The target was bacterial S-adenosylmethionine decarboxylase proenzyme.

Target sequence: MPRRRRLRGRVAATRPPSAPKRRHLGRHLLLDLYSCDRGVLSDVSAVEHVLVAAAKATGARVVDVVFHAFSPHGVSGVVVIAESHLSIHTWPEFRFASVDIFTCGTTVDPWKARAVLRRGFKAKRVEAQEIGRGAGPY

Starting antibody Fv, numbered sequentially along each chain: VH: QVQLVQSGAEVKKPGASVKVSCKASGYTSTSLIINWVRQAPGQGLEWMGEIYFGLGLKYYDEKFQGRVTMTRDTSISTAYMELSRLRSDDTAVYYCARDSTYRKLKDAYWGQGTTVTVSS VL: DIQMTQSPSFLSASVGDRVTITCRASQSVFLMLAWYQQKPEKAPKRLIYKASKLQSGVPSRFSGSGSGTEFTLTISSLQPEDFATYYCQQYSGVPKTFGQGTKLEIK

Computed backbone of the complex, before any changes:
């Protein structure tokens, strides 16, 4: 809930109703990728390649990357971008990947990453949900 | 070991197009970015654009937008750069280069270069 | 676009000298900076990536440092095969711009 002024109606003695505009400091896109290619999800270089490509598709500039391959399988990684980050964890054993994309500002569109992620991981189903972060009058 | 082998030198007239090929031998993965870089005689290196080999995603320098097309054929491990409406100041050596990932990676590989001469 | 400016444009040095070449970015490129060596009539060869990481097969006399907007390539003891032109390149954003180059010549 953003910091809105006008919650006052029903509970006037305690909290006014929120202000009309809802603004957030950032946009957080959560993506679940199902039925991915097991080989791609297991290969740390392939996972990095796809996640960096996805970051660039949003219009973001890359600051740094960190990726780790787990034993016996699975990859976690982060692409730090000028406007925040993208992160991933893969479960090759379930052919599944969890991606989150946090962005700020107006020059980055996190939804442009979805097609790149679907193609790169060869996902048959992608579920996506955007959540506003840091609600308030700004 | 990966090698990038480019097509041979070309002489073109102003207004024509040129298409340079870049074949990767020893190439076993599609997780690569192919960059195109040119160098006019006596000048420095100029980045033209990149193509994500497996994904087909492309980014061009704005100065070439509308004149450059980068493509690839993954079945023969070959990337292409086509530059249209050639001008005399497009005379340069054109290189393809395999980009590394942002982590430590395989060595960066460069093609041998393709000389394109644009003259009337 | 991020402009990359190298200094000096020309450098004359003797075998055995310590050589320093600098590269300045018009805005922060973080650590996403590479150094290339190019000899006449040859393709460039990457020496350094991520500002300070030595590319495999590159002699340890080459080193890189810096972050943000200022970067340095150092050759600790110049060898005859090091006379070449050196370029920095940022790869934080698109386009991936190069510096104008530094030609290193025998004194």
């Amino acid at each position: 809930m953003p910091r809105r002024r006008r919650l006052r109606g029903r509970v006037a003695a305690t909290r006014p109703p929120s202000a009309p505009k809802r603004r957030h400091l950032g946009r957080h896109l959560l993506l679940d990728l199902y039925s991915c290619d097991r080989g791609v999800l297991s290969d740390v270089s392939a996972v990095e390649h796809v996640l960096v490509a996805a970051a660039k598709a949003t219009g973001a500039r890359v600051v740094d990357v960190v990726f780790h391959a787990f034993s016996p399988h699975g990859v976690s990684g982060v692409v730090v971008i000028a406007e925040s980050h993208l992160s991933i964890h893969t479960w090759p054993e379930f052919r599944f990947a969890s991606v989150d994309i946090f962005t700020c500002g107006t020059t980055v569109d996190p939804w442009k990453a979805r097609a790149v992620l679907r193609r790169g991981f060869k996902a048959k189903r992608v579920e996506a949900q955007e959540i506003g972060r840091g609600a308030g009058p700004y | 070991q990966v090698q990038l082998v480019q097509s041979g030198a070309e002489v073109k007239k102003p207004g024509a197009s040129v298409k340079v090929s870049c074949k990767a031998s020893g190439y076993t993965s599609t997780s690569l970015i192919i960059n195109w870089v040119r160098q006019a005689p006596g000048q420095g290196l100029e980045w033209m654009g990149e193509i994500y080999f497996g994904l087909g995603l492309k980014y061009y320098d704005e100065k070439f937008q509308g004149r450059v097309t980068m493509t690839r054929d993954t079945s023969i491990s070959t990337a292409y750069m086509e530059l249209s409406r050639l001008r005399s100041d497009d005379t340069a050596v054109y290189y393809c280069a395999r980009d590394s990932t942002y982590r430590k990676l395989k060595d960066a590989y460069w093609g041998q270069g393709t000389t394109v001469t644009v003259s009337s | 676009d991020i402009q990359m400016t190298q200094s000096p444009s020309f450098l004359s040095a003797s075998v055995g000298d310590r050589v320093t070449i600098t590269c300045r970015a018009s805005q922060s490129v973080f650590l996403m900076l590479a150094w290339y060596q190019q000899k006449p009539e040859k393709a460039p060869k990457r020496l350094i990536y991520k500002a300070s990481k030595l590319q495999s097969g590159v002699p340890s006399r080459f080193s890189g440092s810096g972050s943000g907007t200022e970067f340095t390539l150092t050759i600790s003891s110049l060898q005859p095969e090091d006379f070449a032109t050196y370029y920095c390149q940022q790869y934080s954003g698109v386009p991936k711009t190069f510096g104008q180059g530094t030609k290193l010549e025998i004194k």

All structures and outcomes were computed predictions, with nothing measured in the lab.

## Light S92R

The first substitution was S to R at light position 92. The serine had hydrogen-bonded to target R61 and, through both side chain and backbone, to the backbone of target V62. Predicted affinity after the substitution: greatly reduced. The variant could not be placed reliably on the target. Arginine was probably too bulky here, and target R61 may have repelled it. The starting design remained the template.

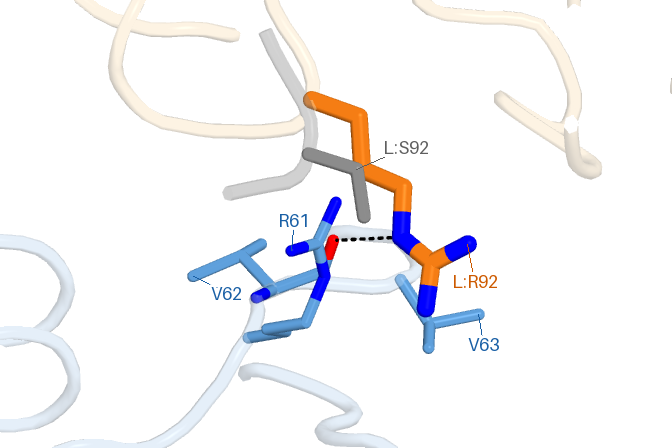
Light S92R near target R61, V62 and V63, with the old side chain gray, the new one orange and target residues blue. Each close-up shows one of several predicted models, with close polar atoms joined by dashes; the text follows the consensus of the predictions, so the two can differ.

## Heavy Y102R

Y to R at heavy position 102 replaced a ring that lay against target V52, K56, V62 and V65 and hydrogen-bonded to K56. Its backbone had bonded to target E48. The substitution was predicted to leave the antibody binding far less tightly. No dependable binding geometry emerged, plausibly because a charged group suited this valine-rich patch poorly.

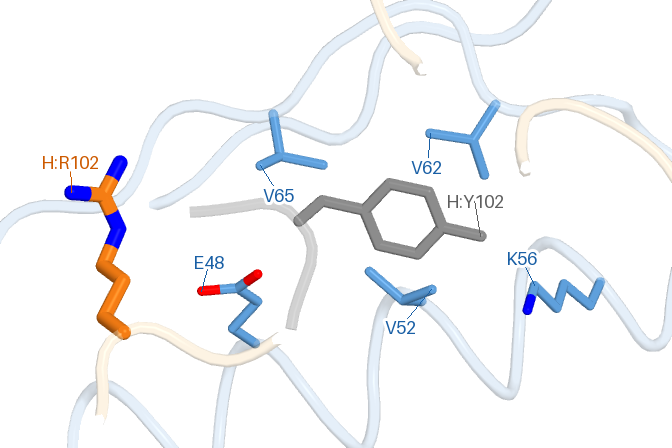
Heavy Y102R, laid onto the template's pose, with target E48, V52, K56, V62 and V65.

## Light S92Q

S to Q at light position 92 put a longer, neutral amide in place of the serine that bonded to target R61 and V62. Computed binding verdict: much worsened. The antibody's position was again uncertain. Since glutamine carries no charge, size seemed the likelier common cause.

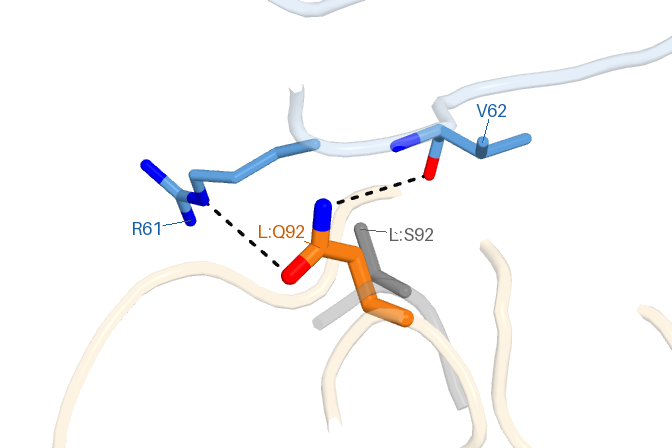
Light S92Q beside target R61 and V62.

## Light S92A

S to A at light position 92 removed the hydroxyl that bonded to target R61 and V62. In the model, this variant seemed to bind more strongly than the template. Alanine kept the backbone-to-backbone bond with target V62, suggesting that smallness mattered more than the hydroxyl. Elsewhere, heavy L55 reached target V50 and heavy Y59 bonded to the backbone of target A53. The variant became the template.

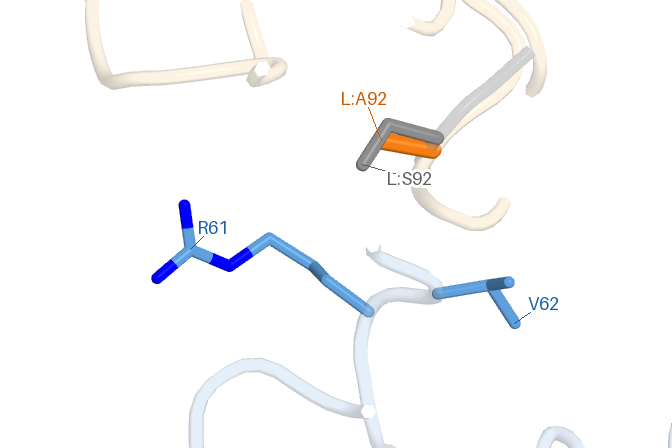
Light S92A beside target R61 and V62.

## Heavy G54T and light A92Q

This variant combined G to T at heavy position 54 with A to Q at light position 92. The glycine had grazed target H49, and the alanine had made the backbone bond to target V62. Expected affinity after both substitutions: greatly reduced. No reliable complex was obtained. Glutamine had already been unfavorable at light 92 and may have sufficed, leaving the threonine's effect unknown.

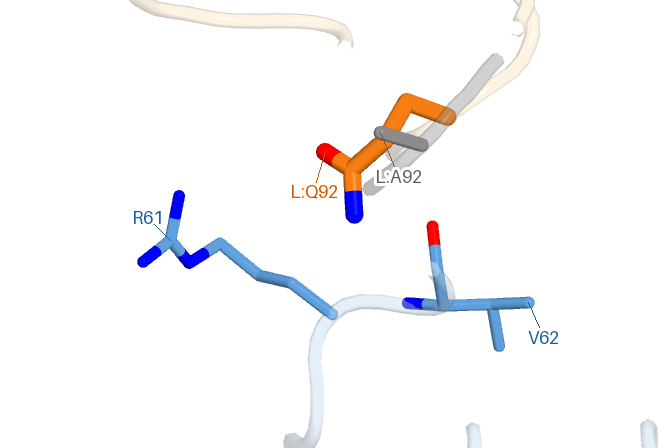
Light A92Q with target R61 and V62.

## Heavy R103K

R to K at heavy position 103 kept the positive charge. The arginine had rested against target V44, hydrogen-bonded to target S45, and held target E48 by packing, a salt bridge and a backbone bond. By prediction, the substitution left the antibody binding much less tightly. Lysine only brushed S45 and E48, and heavy Y102 lost its own backbone bond to E48. Charge alone apparently could not replace arginine's broad, hydrogen-bonding guanidinium group.

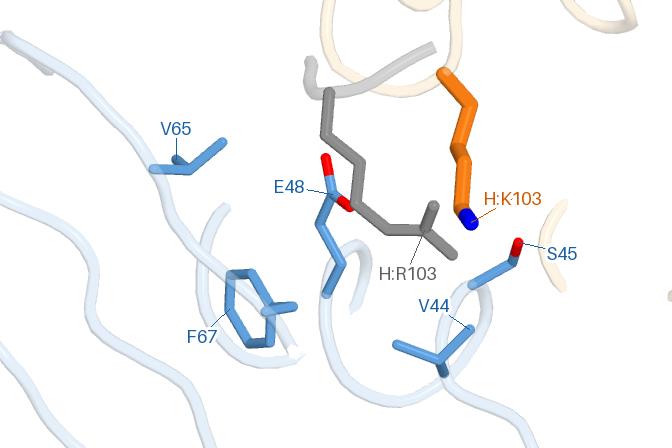
Heavy R103K among target V44, S45, E48, V65 and F67.

## Heavy L55I

L to I at heavy position 55 reshaped a residue that touched target H49, V50 and G120 and bonded through its backbone to target R119. Modelled binding verdict: improved. Isoleucine retained the H49 contact and the R119 bond but added nothing, so the contacts did not explain the gain. It was carried forward.

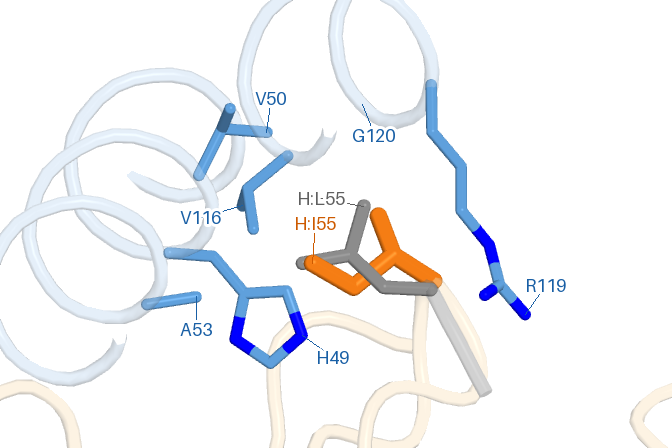
Heavy L55I with target H49, V50, R119 and G120.

## Heavy L32Y and K58E

L to Y at heavy position 32 came with K to E at heavy position 58. The leucine had skimmed target H49, while the lysine had no consistent partner. The variant appeared, as computed, to bind more strongly than the template, and replaced it.

Heavy Y32 remained marginal, whereas heavy E58 formed a salt bridge with target R119. Heavy L57 settled against target R119 and G120, and heavy I55 gained contact with target V50 but lost its R119 backbone bond. Charge pairing was a plausible reason, though neither substitution was tested alone.

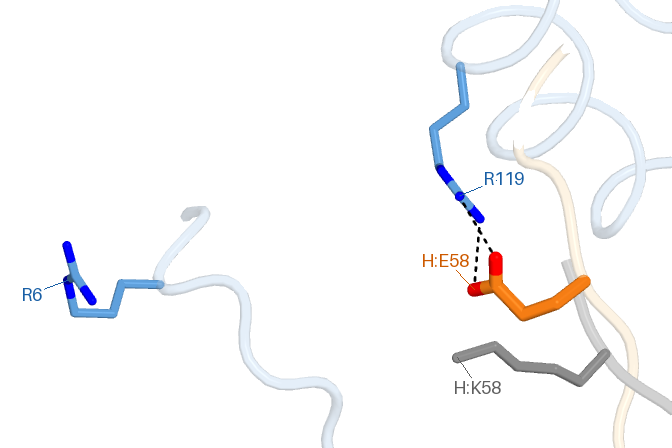
Heavy K58E with target R6 and R119.

## Heavy Y52N and light K96E

Y to N at heavy position 52 was paired with K to E at light position 96. The tyrosine had lain against target H49 and A53 and hydrogen-bonded to target K56, whose like charge sat near light K96. Predicted affinity after the pair: sharply reduced. Asparagine touched and hydrogen-bonded to H49 alone, and the glutamate scarcely reached K56. Losing the ring without gaining a salt bridge may have been responsible, but the effects could not be separated.

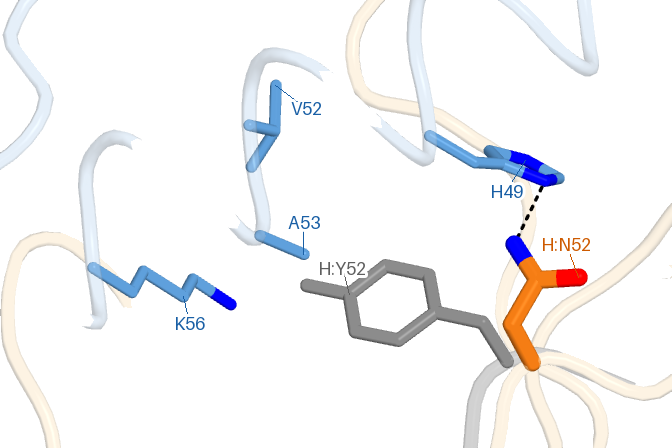
Heavy Y52N with target H49, V52, A53 and K56.

## Heavy Y52Q

Y to Q at heavy position 52 changed only the tyrosine that met target H49, A53 and K56. This was expected to leave the antibody binding less tightly. Glutamine touched H49 and bonded to its backbone but missed A53 and K56, and the salt bridge from heavy E50 to target K56 disappeared. The ring probably covered this helix better and helped position K56.

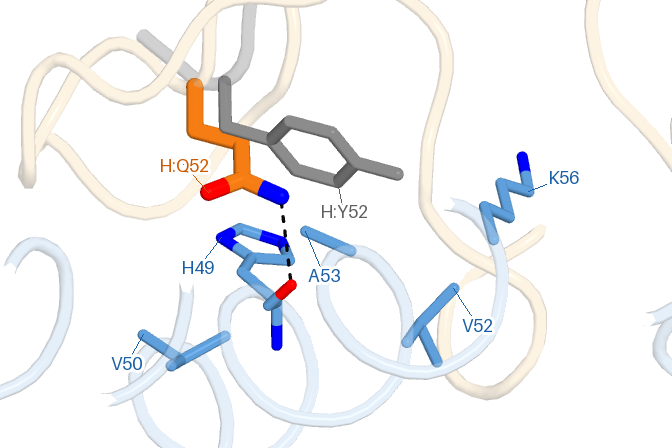
Heavy Y52Q with target H49, V50, V52, A53 and K56.

## Heavy S100T

S to T at heavy position 100 added a methyl group to a residue without lasting target contact. Computed binding verdict: about steady. A backbone hydrogen bond to target H49 appeared, as did a bond from heavy S31 to target D43, but neither brought an evident benefit. The template kept serine.

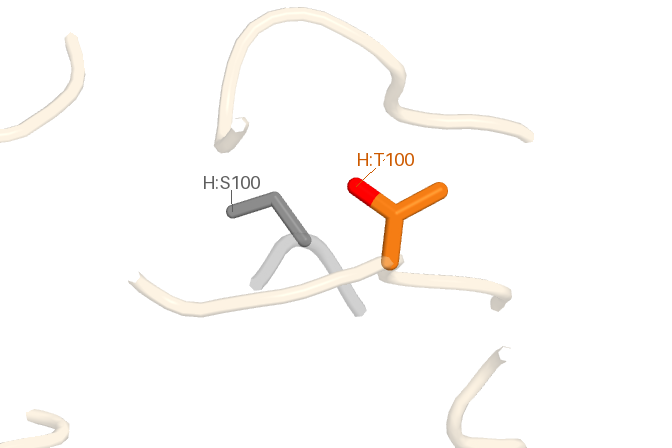
Heavy S100T, with no target residue close enough to be drawn.

## Heavy Y52L and light K50Y

Y to L at heavy position 52 accompanied K to Y at light position 50. The old tyrosine had engaged target H49, A53 and K56, while the lysine had only grazed target D64. In the prediction, the variant seemed to bind less strongly than the template. Light Y50 touched and hydrogen-bonded to D64, and heavy L52 met target H49 and V50, but heavy E50 again lost its bridge to K56. The resemblance to heavy Y52Q pointed toward the missing ring without isolating it.

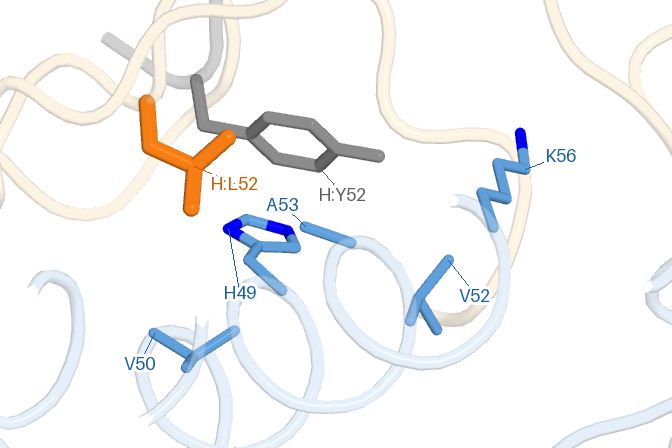
Heavy Y52L with target H49, V50, V52, A53 and K56.

## Heavy Y32E

Y to E at heavy position 32 exchanged a ring that just reached target H49 for an acid. Modelled affinity after the substitution: essentially unchanged. Glutamate also only brushed H49, suggesting a tolerant position at the interface's edge. Tyrosine stayed in the template.

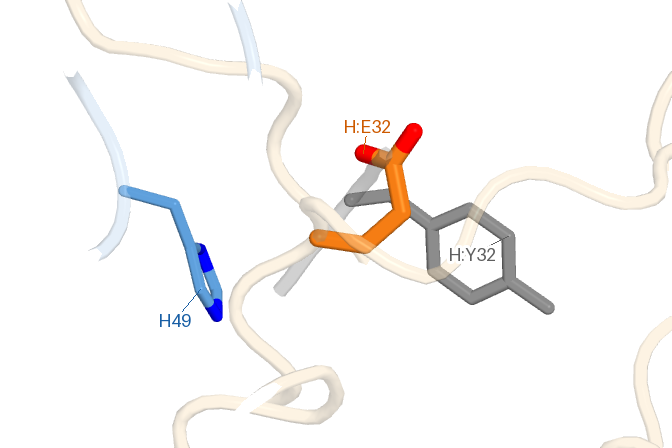
Heavy Y32E near target H49.

## Heavy Y102L

Y to L at heavy position 102 replaced the ring that covered target V52, V62 and V65 and hydrogen-bonded to target K56. The substitution was predicted to leave the antibody binding more tightly. Leucine kept V52, V65 and the backbone bond to target E48, while giving up V62 and K56. Together with the arginine variant, this suggested that the patch favored nonpolar packing and did not require a hydroxyl. Leucine joined the template.

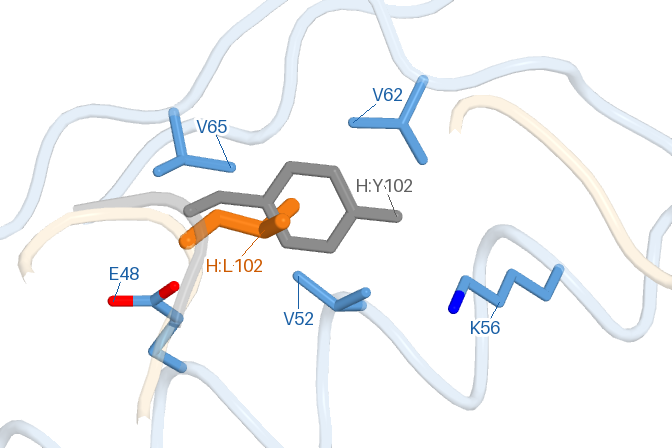
Heavy Y102L with target E48, V52, K56, V62 and V65.

## Heavy L57D

L to D at heavy position 57 introduced an acid where leucine had leaned on target R119 and G120. Predicted binding verdict: worsened. Aspartate formed a salt bridge with R119, but the packing was lost, along with the bridge from heavy E50 to target K56. With heavy E58 already pairing with R119, another acid probably offered less than the nonpolar contact had. Leucine was retained.

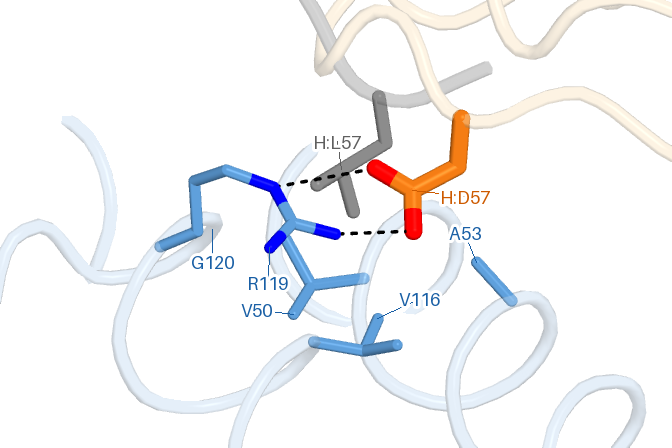
Heavy L57D with target V50, A53, V116, R119 and G120.

## The resulting design

The best design carried light S92A and heavy L32Y, L55I, K58E and Y102L. Its interface was modelled with confidence, and its predicted binding was far better than that of the starting design.

Final sequence: VH: QVQLVQSGAEVKKPGASVKVSCKASGYTSTSYIINWVRQAPGQGLEWMGEIYFGIGLEYYDEKFQGRVTMTRDTSISTAYMELSRLRSDDTAVYYCARDSTLRKLKDAYWGQGTTVTVSS VL: DIQMTQSPSFLSASVGDRVTITCRASQSVFLMLAWYQQKPEKAPKRLIYKASKLQSGVPSRFSGSGSGTEFTLTISSLQPEDFATYYCQQYAGVPKTFGQGTKLEIK

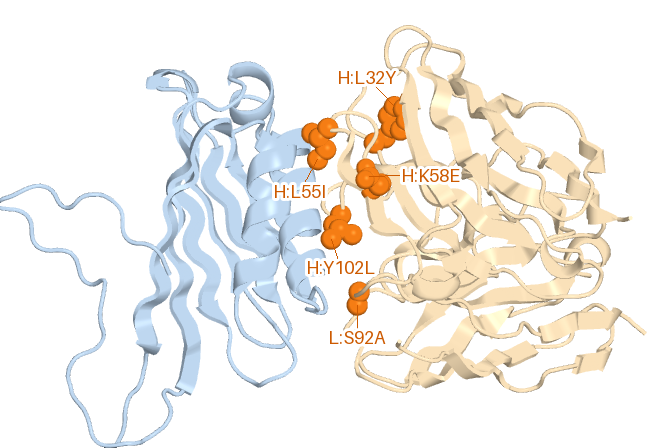
The whole final complex, with the target pale blue, the antibody pale orange and side chains that differ from the start as orange spheres.

The predictions favored arginine at heavy 103 against target E48, and a nonpolar residue at heavy 102, with leucine the best tried, against target V52 and V65. Over target H49, V50 and A53, they preferred tyrosine at heavy 52 and isoleucine at heavy 55, with heavy E50 still bridging to target K56. Near target R119, they favored leucine at heavy 57 and, less certainly, glutamate at heavy 58. Light 92 did best with a small alanine that preserved the backbone bond to target V62.

They disfavored long side chains at light 92, arginine at heavy 102, lysine at heavy 103 and loss of the ring at heavy 52. At heavy 57, they advised against trading nonpolar packing for a salt bridge.